Engineer: The target is gamma-aminobutyric acid receptor-associated protein-like 2: MKWMFKEDHSLEHRCVESAKIRNKYPDRVPVIVEKVSGSQIVDIDKRKYLVPSDITVAQFMWIIRKRIQLPSEKAIFLFVDKTVPQSSLTMGQLYEKEKDEDGFLYVAYSGENTFGY

The starting nanobody, numbered sequentially along its chain, is: EVQLVESGGGLVQPGGSLRLSCAASGRSISTFILAWYRQAPGKGRELVAGISMSGSTAYADSVKGRFTISRDNAKNTLYLQMNSLRPEDTAVYYCAALVIRPGGAPGGGPVIERYWGQGTLVTVSS

Computed backbone of the complex, before any changes:
Amino acid sequence: MKWMFKEDHSLEHRCVESAKIRNKYPDRVPVIVEKVSGSQIVDIDKRKYLVPSDITVAQFMWIIRKRIQLPSEKAIFLFVDKTVPQSSLTMGQLYEKEKDEDGFLYVAYSGENTFGY
Amino acid sequence: EVQLVESGGGLVQPGGSLRLSCAASGRSISTFILAWYRQAPGKGRELVAGISMSGSTAYADSVKGRFTISRDNAKNTLYLQMNSLRPEDTAVYYCAALVIRPGGAPGGGPVIERYWGQGTLVTVSS
Repeated sequence: MKWMFKEDHSLEHRCVESAKIRNKYPDRVPVIVEKVSGSQIVDIDKRKYLVPSDITVAQFMWIIRKRIQLPSEKAIFLFVDKTVPQSSLTMGQLYEKEKDEDGFLYVAYSGENTFGY
Repeated sequence: EVQLVESGGGLVQPGGSLRLSCAASGRSISTFILAWYRQAPGKGRELVAGISMSGSTAYADSVKGRFTISRDNAKNTLYLQMNSLRPEDTAVYYCAALVIRPGGAPGGGPVIERYWGQGTLVTVSS
């Protein structure tokens, strides 16, 4: 998947930004949220989120649904490194396991239960 | 601004039941994501149950099948029904609300903020 956040910001700038966030807000994790390319679901208006480390993936999914105003009957699926994370993991646990080399956690979302190839 | 006040805690025997309430004031809870957290002595605060605006729920594995979270938007109140209580459920229970605030973080991204109640003590002991 091509991440617009990585296209728009150099690796050095992304590393500096994530380190600044982690130093100032140690109880939060920096997360990038982007739509899976080609998915028919609505685009999110903001990509960068400062997320409390002790909320779960389930709670974070509810936040994303609210942000994109997704109707309750429409499905959304979250992916980290092409896999669906366990909904009971905390975002802090997920961050430590799956953060990118630049210090951000990258989360893709789709209206389909398959990651694009 | 929202204020959250928990009630319903107390001493109960193993196998017993309690119902916790969280009364909100200042704002309607109808648009909030709500949760119960608990903190046992010497431990960190952990999520017990969450409920979305539409009523979707999620539970910690340790309480599934025993605890039920619910909301009554007309009464501006969140509930936790706790059944089959065990000594390991002893903790201070906190009500929490999650709110997205625009533009609070370095770099201008949305900030997820959380409002807490002051807690209610549940003790499960013979």

Analyst: All structures and binding outcomes here are predictions from modelled complexes, not measurements.

Engineer: Does the binder mutant I33K+A35N+P110Q gain or lose affinity?

Analyst: It loses a great deal of predicted affinity, so the start stands. Binder I33 in CDR1 originally rests on target W62 and I63, A35 grazes target Q59, and P110 in CDR3 lies against target K46, Y49 and R67. The mutant has no reliable pose. Polar replacements probably spoil that packing, but their effects can't be separated here.

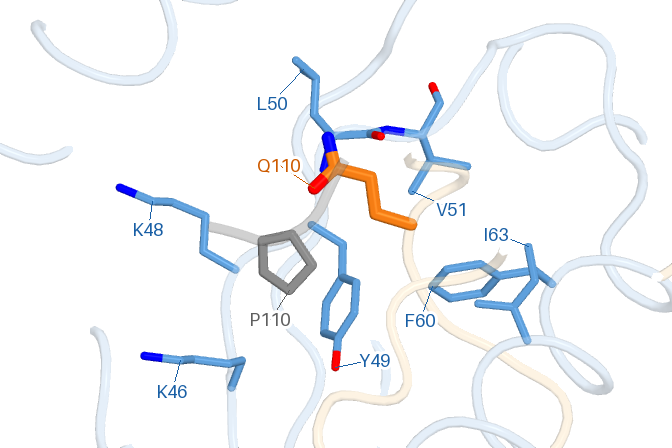
Binder P110Q is overlaid on the earlier pose, with the old side chain gray, the new one orange, and target residues including K46, Y49 and L50 blue. In every panel, a dashed line is a polar contact in that particular model; only those that persist from model to model count as bonds in the text.

Engineer: What verdict would you give G103P?

Analyst: Neutral; predicted binding is about flat, and glycine stays. Binder G103 in CDR3 has no lasting contact, and proline only brushes target K46. Binder Y37, in the framework, gains a hydrogen bond to the target's D54 backbone without evident benefit.

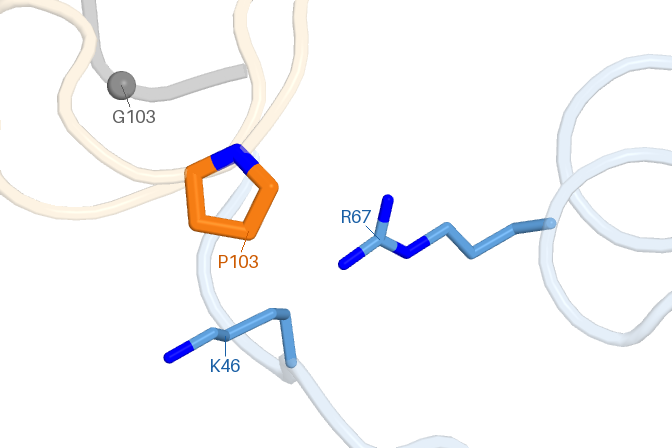
Binder G103P is shown with target K46 and R67.

Engineer: Does binding rise after I112R?

Analyst: No, it is predicted to fall sharply, so isoleucine stays. Binder I112 in CDR3 nestles among target V51, P52, F60 and I63, while its backbone hydrogen-bonds to target R28. Arginine yields no dependable pose, plausibly because it brings a charge into a hydrophobic pocket.

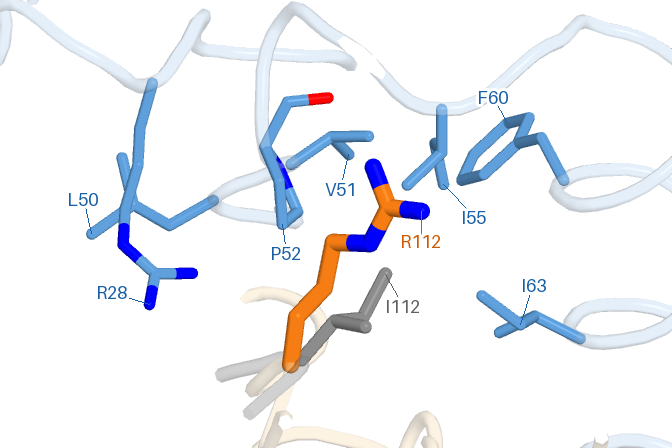
Binder I112R is overlaid on the earlier pose among target R28, V51, P52, F60 and I63.

Engineer: Is the effect of I33W+S54L+G107E on affinity positive, negative or null?

Analyst: Strongly negative in the prediction, and none is kept. Binder I33 sits on target W62 and I63, whereas S54 in CDR2 only skims target S72, and G107 in CDR3 skims target E17 and K48. The mutant can't be placed with confidence. Tryptophan may crowd the target helix, or glutamate may repel target E17.

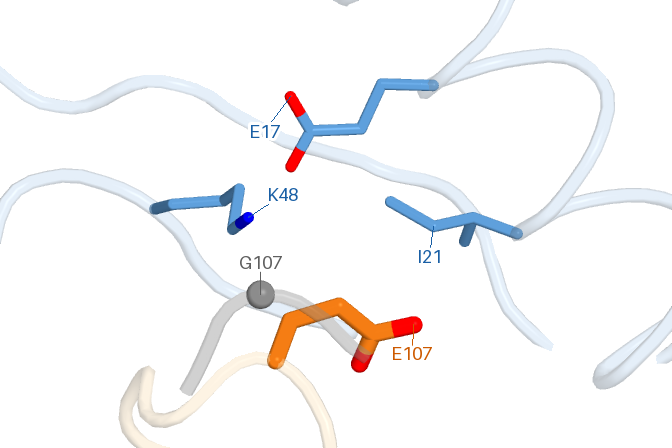
Binder G107E is shown with target E17, I21 and K48.

Engineer: Tell me whether P110Q alone gains or loses affinity.

Analyst: It loses heavily in predicted affinity and is dropped. Proline fits against target K46, Y49 and R67, while glutamine leaves no credible pose. This mutation is damaging by itself, which suggests that the tyrosine ring and the hydrocarbon stems of the basic residues prefer a nonpolar partner.

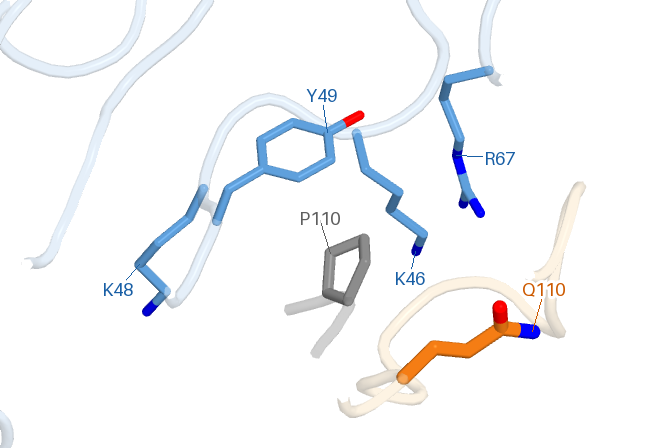
Binder P110Q is overlaid on the earlier pose beside target K46, K48, Y49 and R67.

Engineer: What is your verdict on R114E?

Analyst: Unfavourable; predicted binding goes down, so arginine stays. Binder R114 in CDR3 forms a salt bridge with target D54. The mutant's pose is uncertain, but reversing the charge would be expected to turn that attraction into repulsion.

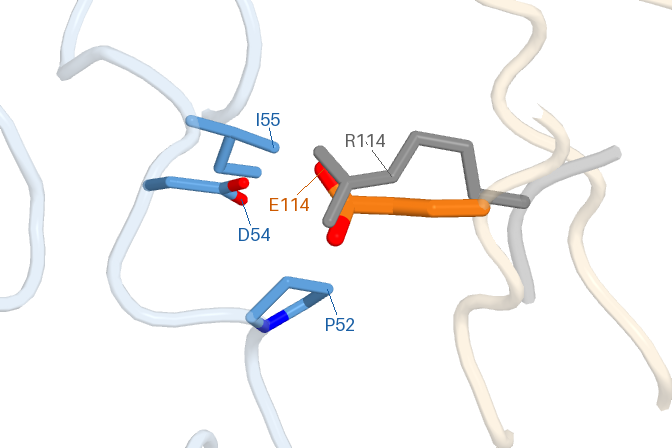
Binder R114E is shown with target P52, D54 and I55.

Engineer: Determine whether binding rises after S54E+I112F.

Analyst: No, predicted binding stays roughly flat, and neither is kept. Binder position 54 gives up its faint touch on target S72. F112 preserves the backbone bond to target R28 and the packing against V51, P52 and I63, trading F60 for L50. Binder L98 now meets target I63, binder I100 meets target Y49, and the binder's Y37 bond appears again. The pocket seems to accept a larger hydrophobic group.

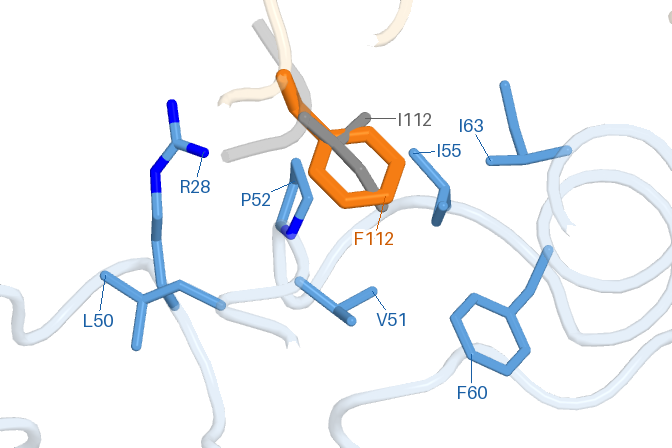
Binder I112F is shown with target R28, L50, V51, P52, F60 and I63.

Engineer: Is the effect of the binder's A58H positive, negative or null?

Analyst: Positive for predicted affinity, making this the best design so far. Alanine at this CDR2 position contacts just target W62. Histidine keeps that contact and extends to the target's T56, A58 and S88, so its ring probably fills space that alanine leaves empty. Binder Y37 also bonds to the target's D54 backbone, but that happens in neutral mutants too, so the broader packing is the likelier explanation.

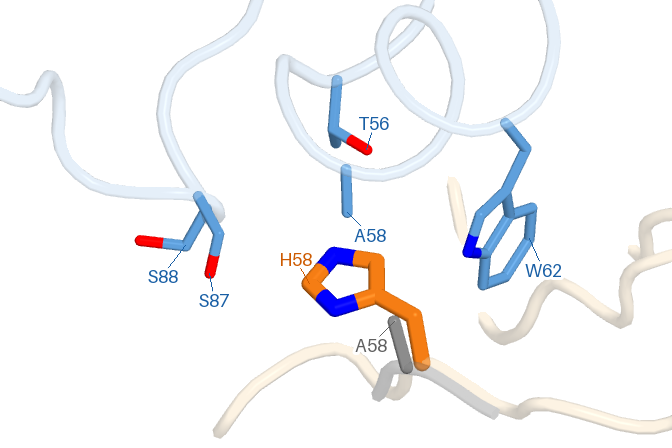
Binder A58H is shown with target T56, A58, W62, S87 and S88.

Engineer: With H58 in place, does G107H+I112E+R114Y gain or lose affinity?

Analyst: It loses much of its predicted affinity and is set aside. In the best design so far, the backbone of binder G107 bonds to target E17, I112 fills the hydrophobic pocket, and R114 pairs with target D54. No trustworthy pose emerges for the mutant. Burying a charge and removing the salt bridge are both plausible causes, in line with the single mutations at 112 and 114.

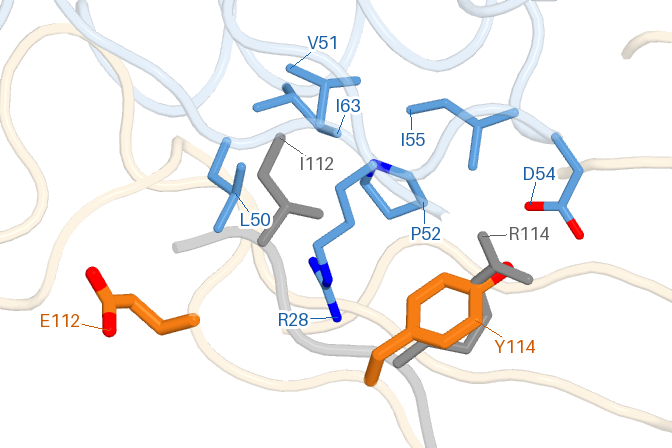
Binder I112E+R114Y is overlaid on the earlier pose near target R28, V51, P52, D54 and I63.

Engineer: What verdict would you give I33R?

Analyst: Very unfavourable; predicted binding drops steeply, and I33 stays. Isoleucine covers target W62 and I63, whereas arginine gives no reliable pose. This hydrophobic face of the helix appears poorly suited to a long, charged side chain, which may also apply to the earlier lysine.

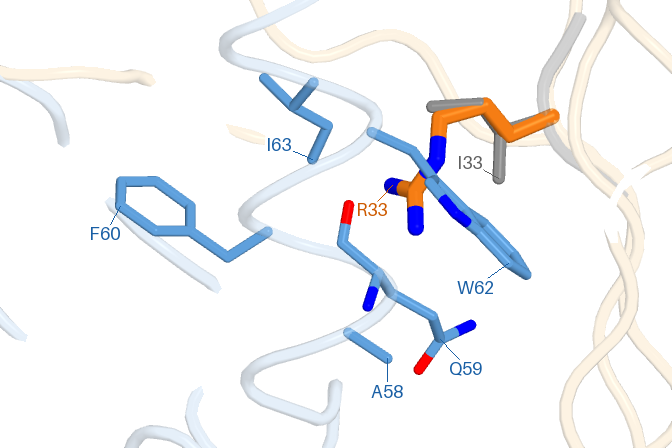
Binder I33R is overlaid on the earlier pose beside target Q59, W62 and I63.

Engineer: Does binding rise after I51R+M53W+I112V?

Analyst: No, it stays about level in the prediction, so none carries forward. In CDR2, binder position 51 only grazes target W62 either way, while W53 adds target W62 and R65 to methionine's contact with K66. V112 loses target F60 but holds the other pocket contacts and adds a backbone bond with target L50. Binder E113 also gains a salt bridge to target R28. Valine seems tolerated, though the added contacts bring no clear net gain.

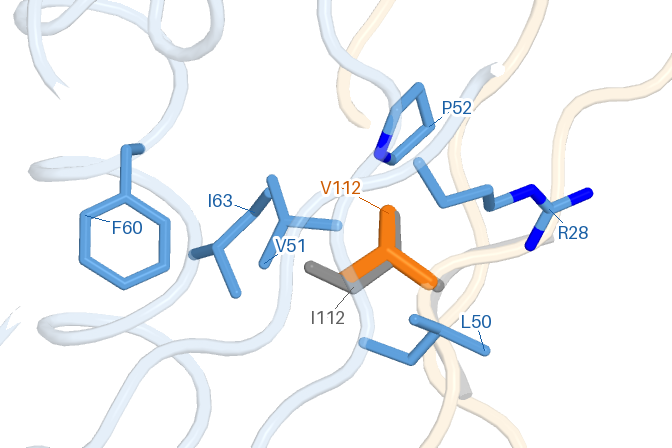
Binder I112V is shown with target R28, L50, V51, P52, F60 and I63.

Engineer: Is S56R+G107S+P110F positive, negative or null for affinity?

Analyst: Positive, as predicted, and it becomes the best design so far. Binder F110 retains proline's packing on target K46 and Y49 and its backbone bond with L50, adding contact with target R67 and a backbone bond with K48. The backbone at binder 107 switches its bond from target E17 to K48. In CDR2, R56 still lies on target W62 and bonds to the S72 backbone, but sits near the like charge of target R65. Binder L98 and R114 gain packing on target I63 and P52, respectively. Aromatic packing and closer pairing with the target strand may explain the gain, though no mutation is isolated.

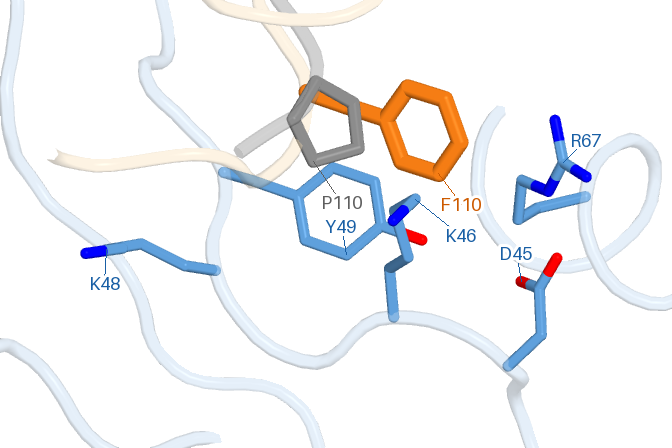
Binder P110F is shown with target D45, K46, K48, Y49 and R67.

Engineer: From that design, does I100L gain or lose affinity?

Analyst: Neither; predicted affinity is essentially unchanged, and isoleucine stays. Binder I100 in CDR3 touches target I63, and leucine also reaches Y49 and R67. Binder P106 gains contact with target K48, while binder L98 loses target I63. Either hydrophobic side chain seems to serve.

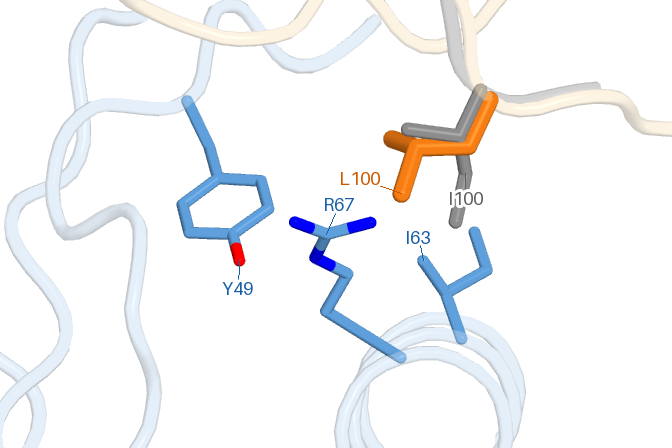
Binder I100L is shown with target Y49, I63 and R67.

Engineer: How would you judge G108S?

Analyst: Neutral; computed binding is about flat, so it isn't adopted. Binder G108 in CDR3 has no steady partner, and serine only skims target K46 and K48. Neighbouring binder S107 loses its backbone bond to target K48 at little apparent cost.

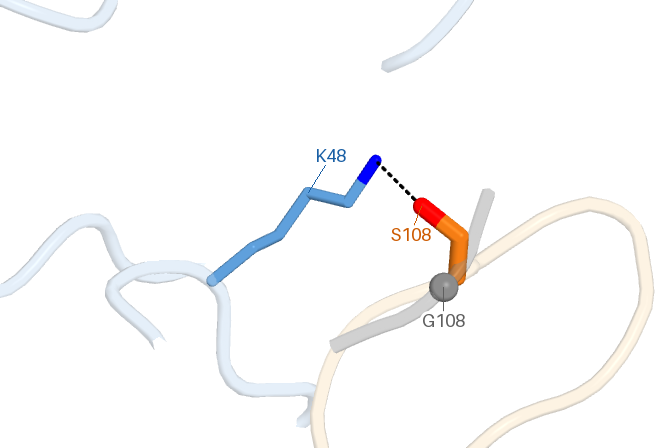
Binder G108S is shown with target K48.

Engineer: Determine whether binding rises after R56S+P106N.

Analyst: Yes, it is predicted to rise, and this is now the best design so far. Restoring binder S56 keeps the contact with target W62, gives up the bond to S72 and removes the positive charge beside target R65. In CDR3, P106 hardly reaches target K20, whereas N106 hydrogen-bonds to the target's K48 backbone and lies against K48 and L50. Binder A105 also settles on target Y25. Less repulsion, the new strand contacts or both could be responsible.

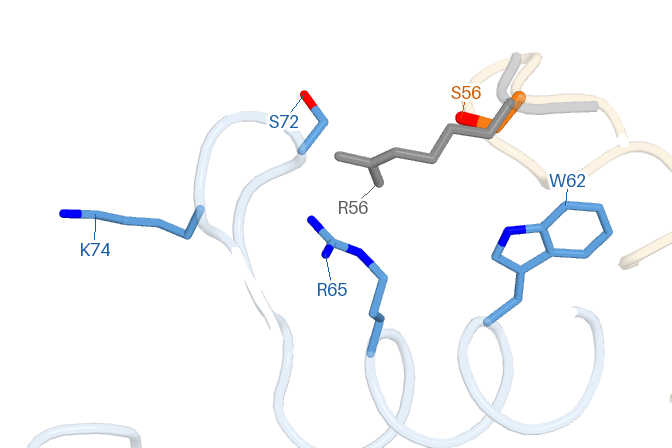
Binder R56S is shown with target W62, R65, S72 and K74.

Engineer: Is the effect of A35V+I100G+F110L positive, negative or null?

Analyst: Strongly negative for predicted affinity, and none is kept. Binder position 35 grazes target Q59 either way. Glycine at 100 loses the packing on target I63 and R67. L110 keeps its backbone bonds and its contact with target Y49 and R67, but loses D45 and K46. Binder L98 gains target I55, yet H58 loses target T56 and S88, and Y37 loses its bond to target D54. Shrinking the CDR3 side chains may loosen the wider interface, but no single mutation can be blamed.

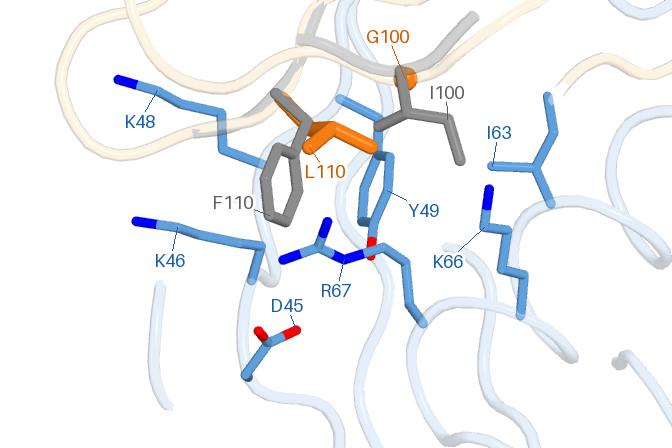
Binder I100G+F110L is shown with target D45, K46, Y49, I63 and R67.

Engineer: Which design is best overall?

Analyst: The one carrying A58H+P106N+G107S+P110F. It is predicted to bind far better than the start, with a confidently modelled interface.

Its sequence is: EVQLVESGGGLVQPGGSLRLSCAASGRSISTFILAWYRQAPGKGRELVAGISMSGSTHYADSVKGRFTISRDNAKNTLYLQMNSLRPEDTAVYYCAALVIRPGGANSGGFVIERYWGQGTLVTVSS

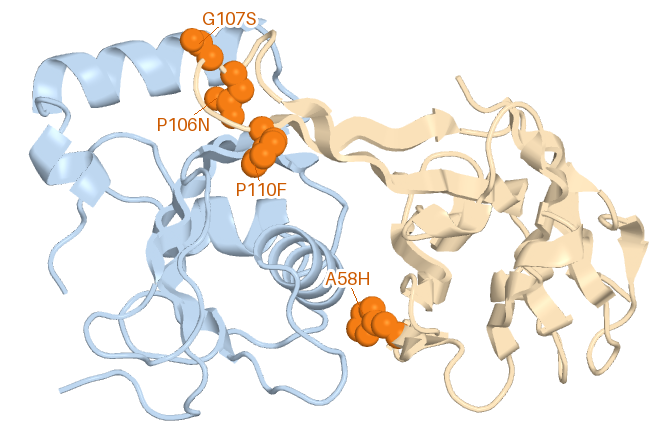
The whole final complex shows the target in pale blue and the binder in pale orange, with side chains that differ from the start as orange spheres.

Engineer: What does this target want from a binder?

Analyst: The predictions favour a CDR3 that pairs its backbone with the target strand at K48 and L50, anchored by hydrophobic side chains. Binder 110 lies against target K46, Y49 and R67, with phenylalanine in the best designs. Binder 112 occupies the pocket around target V51, P52 and I63, where isoleucine works and valine or phenylalanine appears tolerated. Isoleucine or leucine suits binder 100, and N106 adds strand contacts, though its separate contribution is unknown.

Around target W62, they favour isoleucine at binder 33 and histidine at 58, while target D54 is well matched by arginine at binder 114. They argue against charge at binder 33 or 112, glutamine at 110 and glutamate at 114. More tentatively, because those mutations come in combinations, they discourage stripping the side chain from binder 100 or placing a positive charge beside target R65.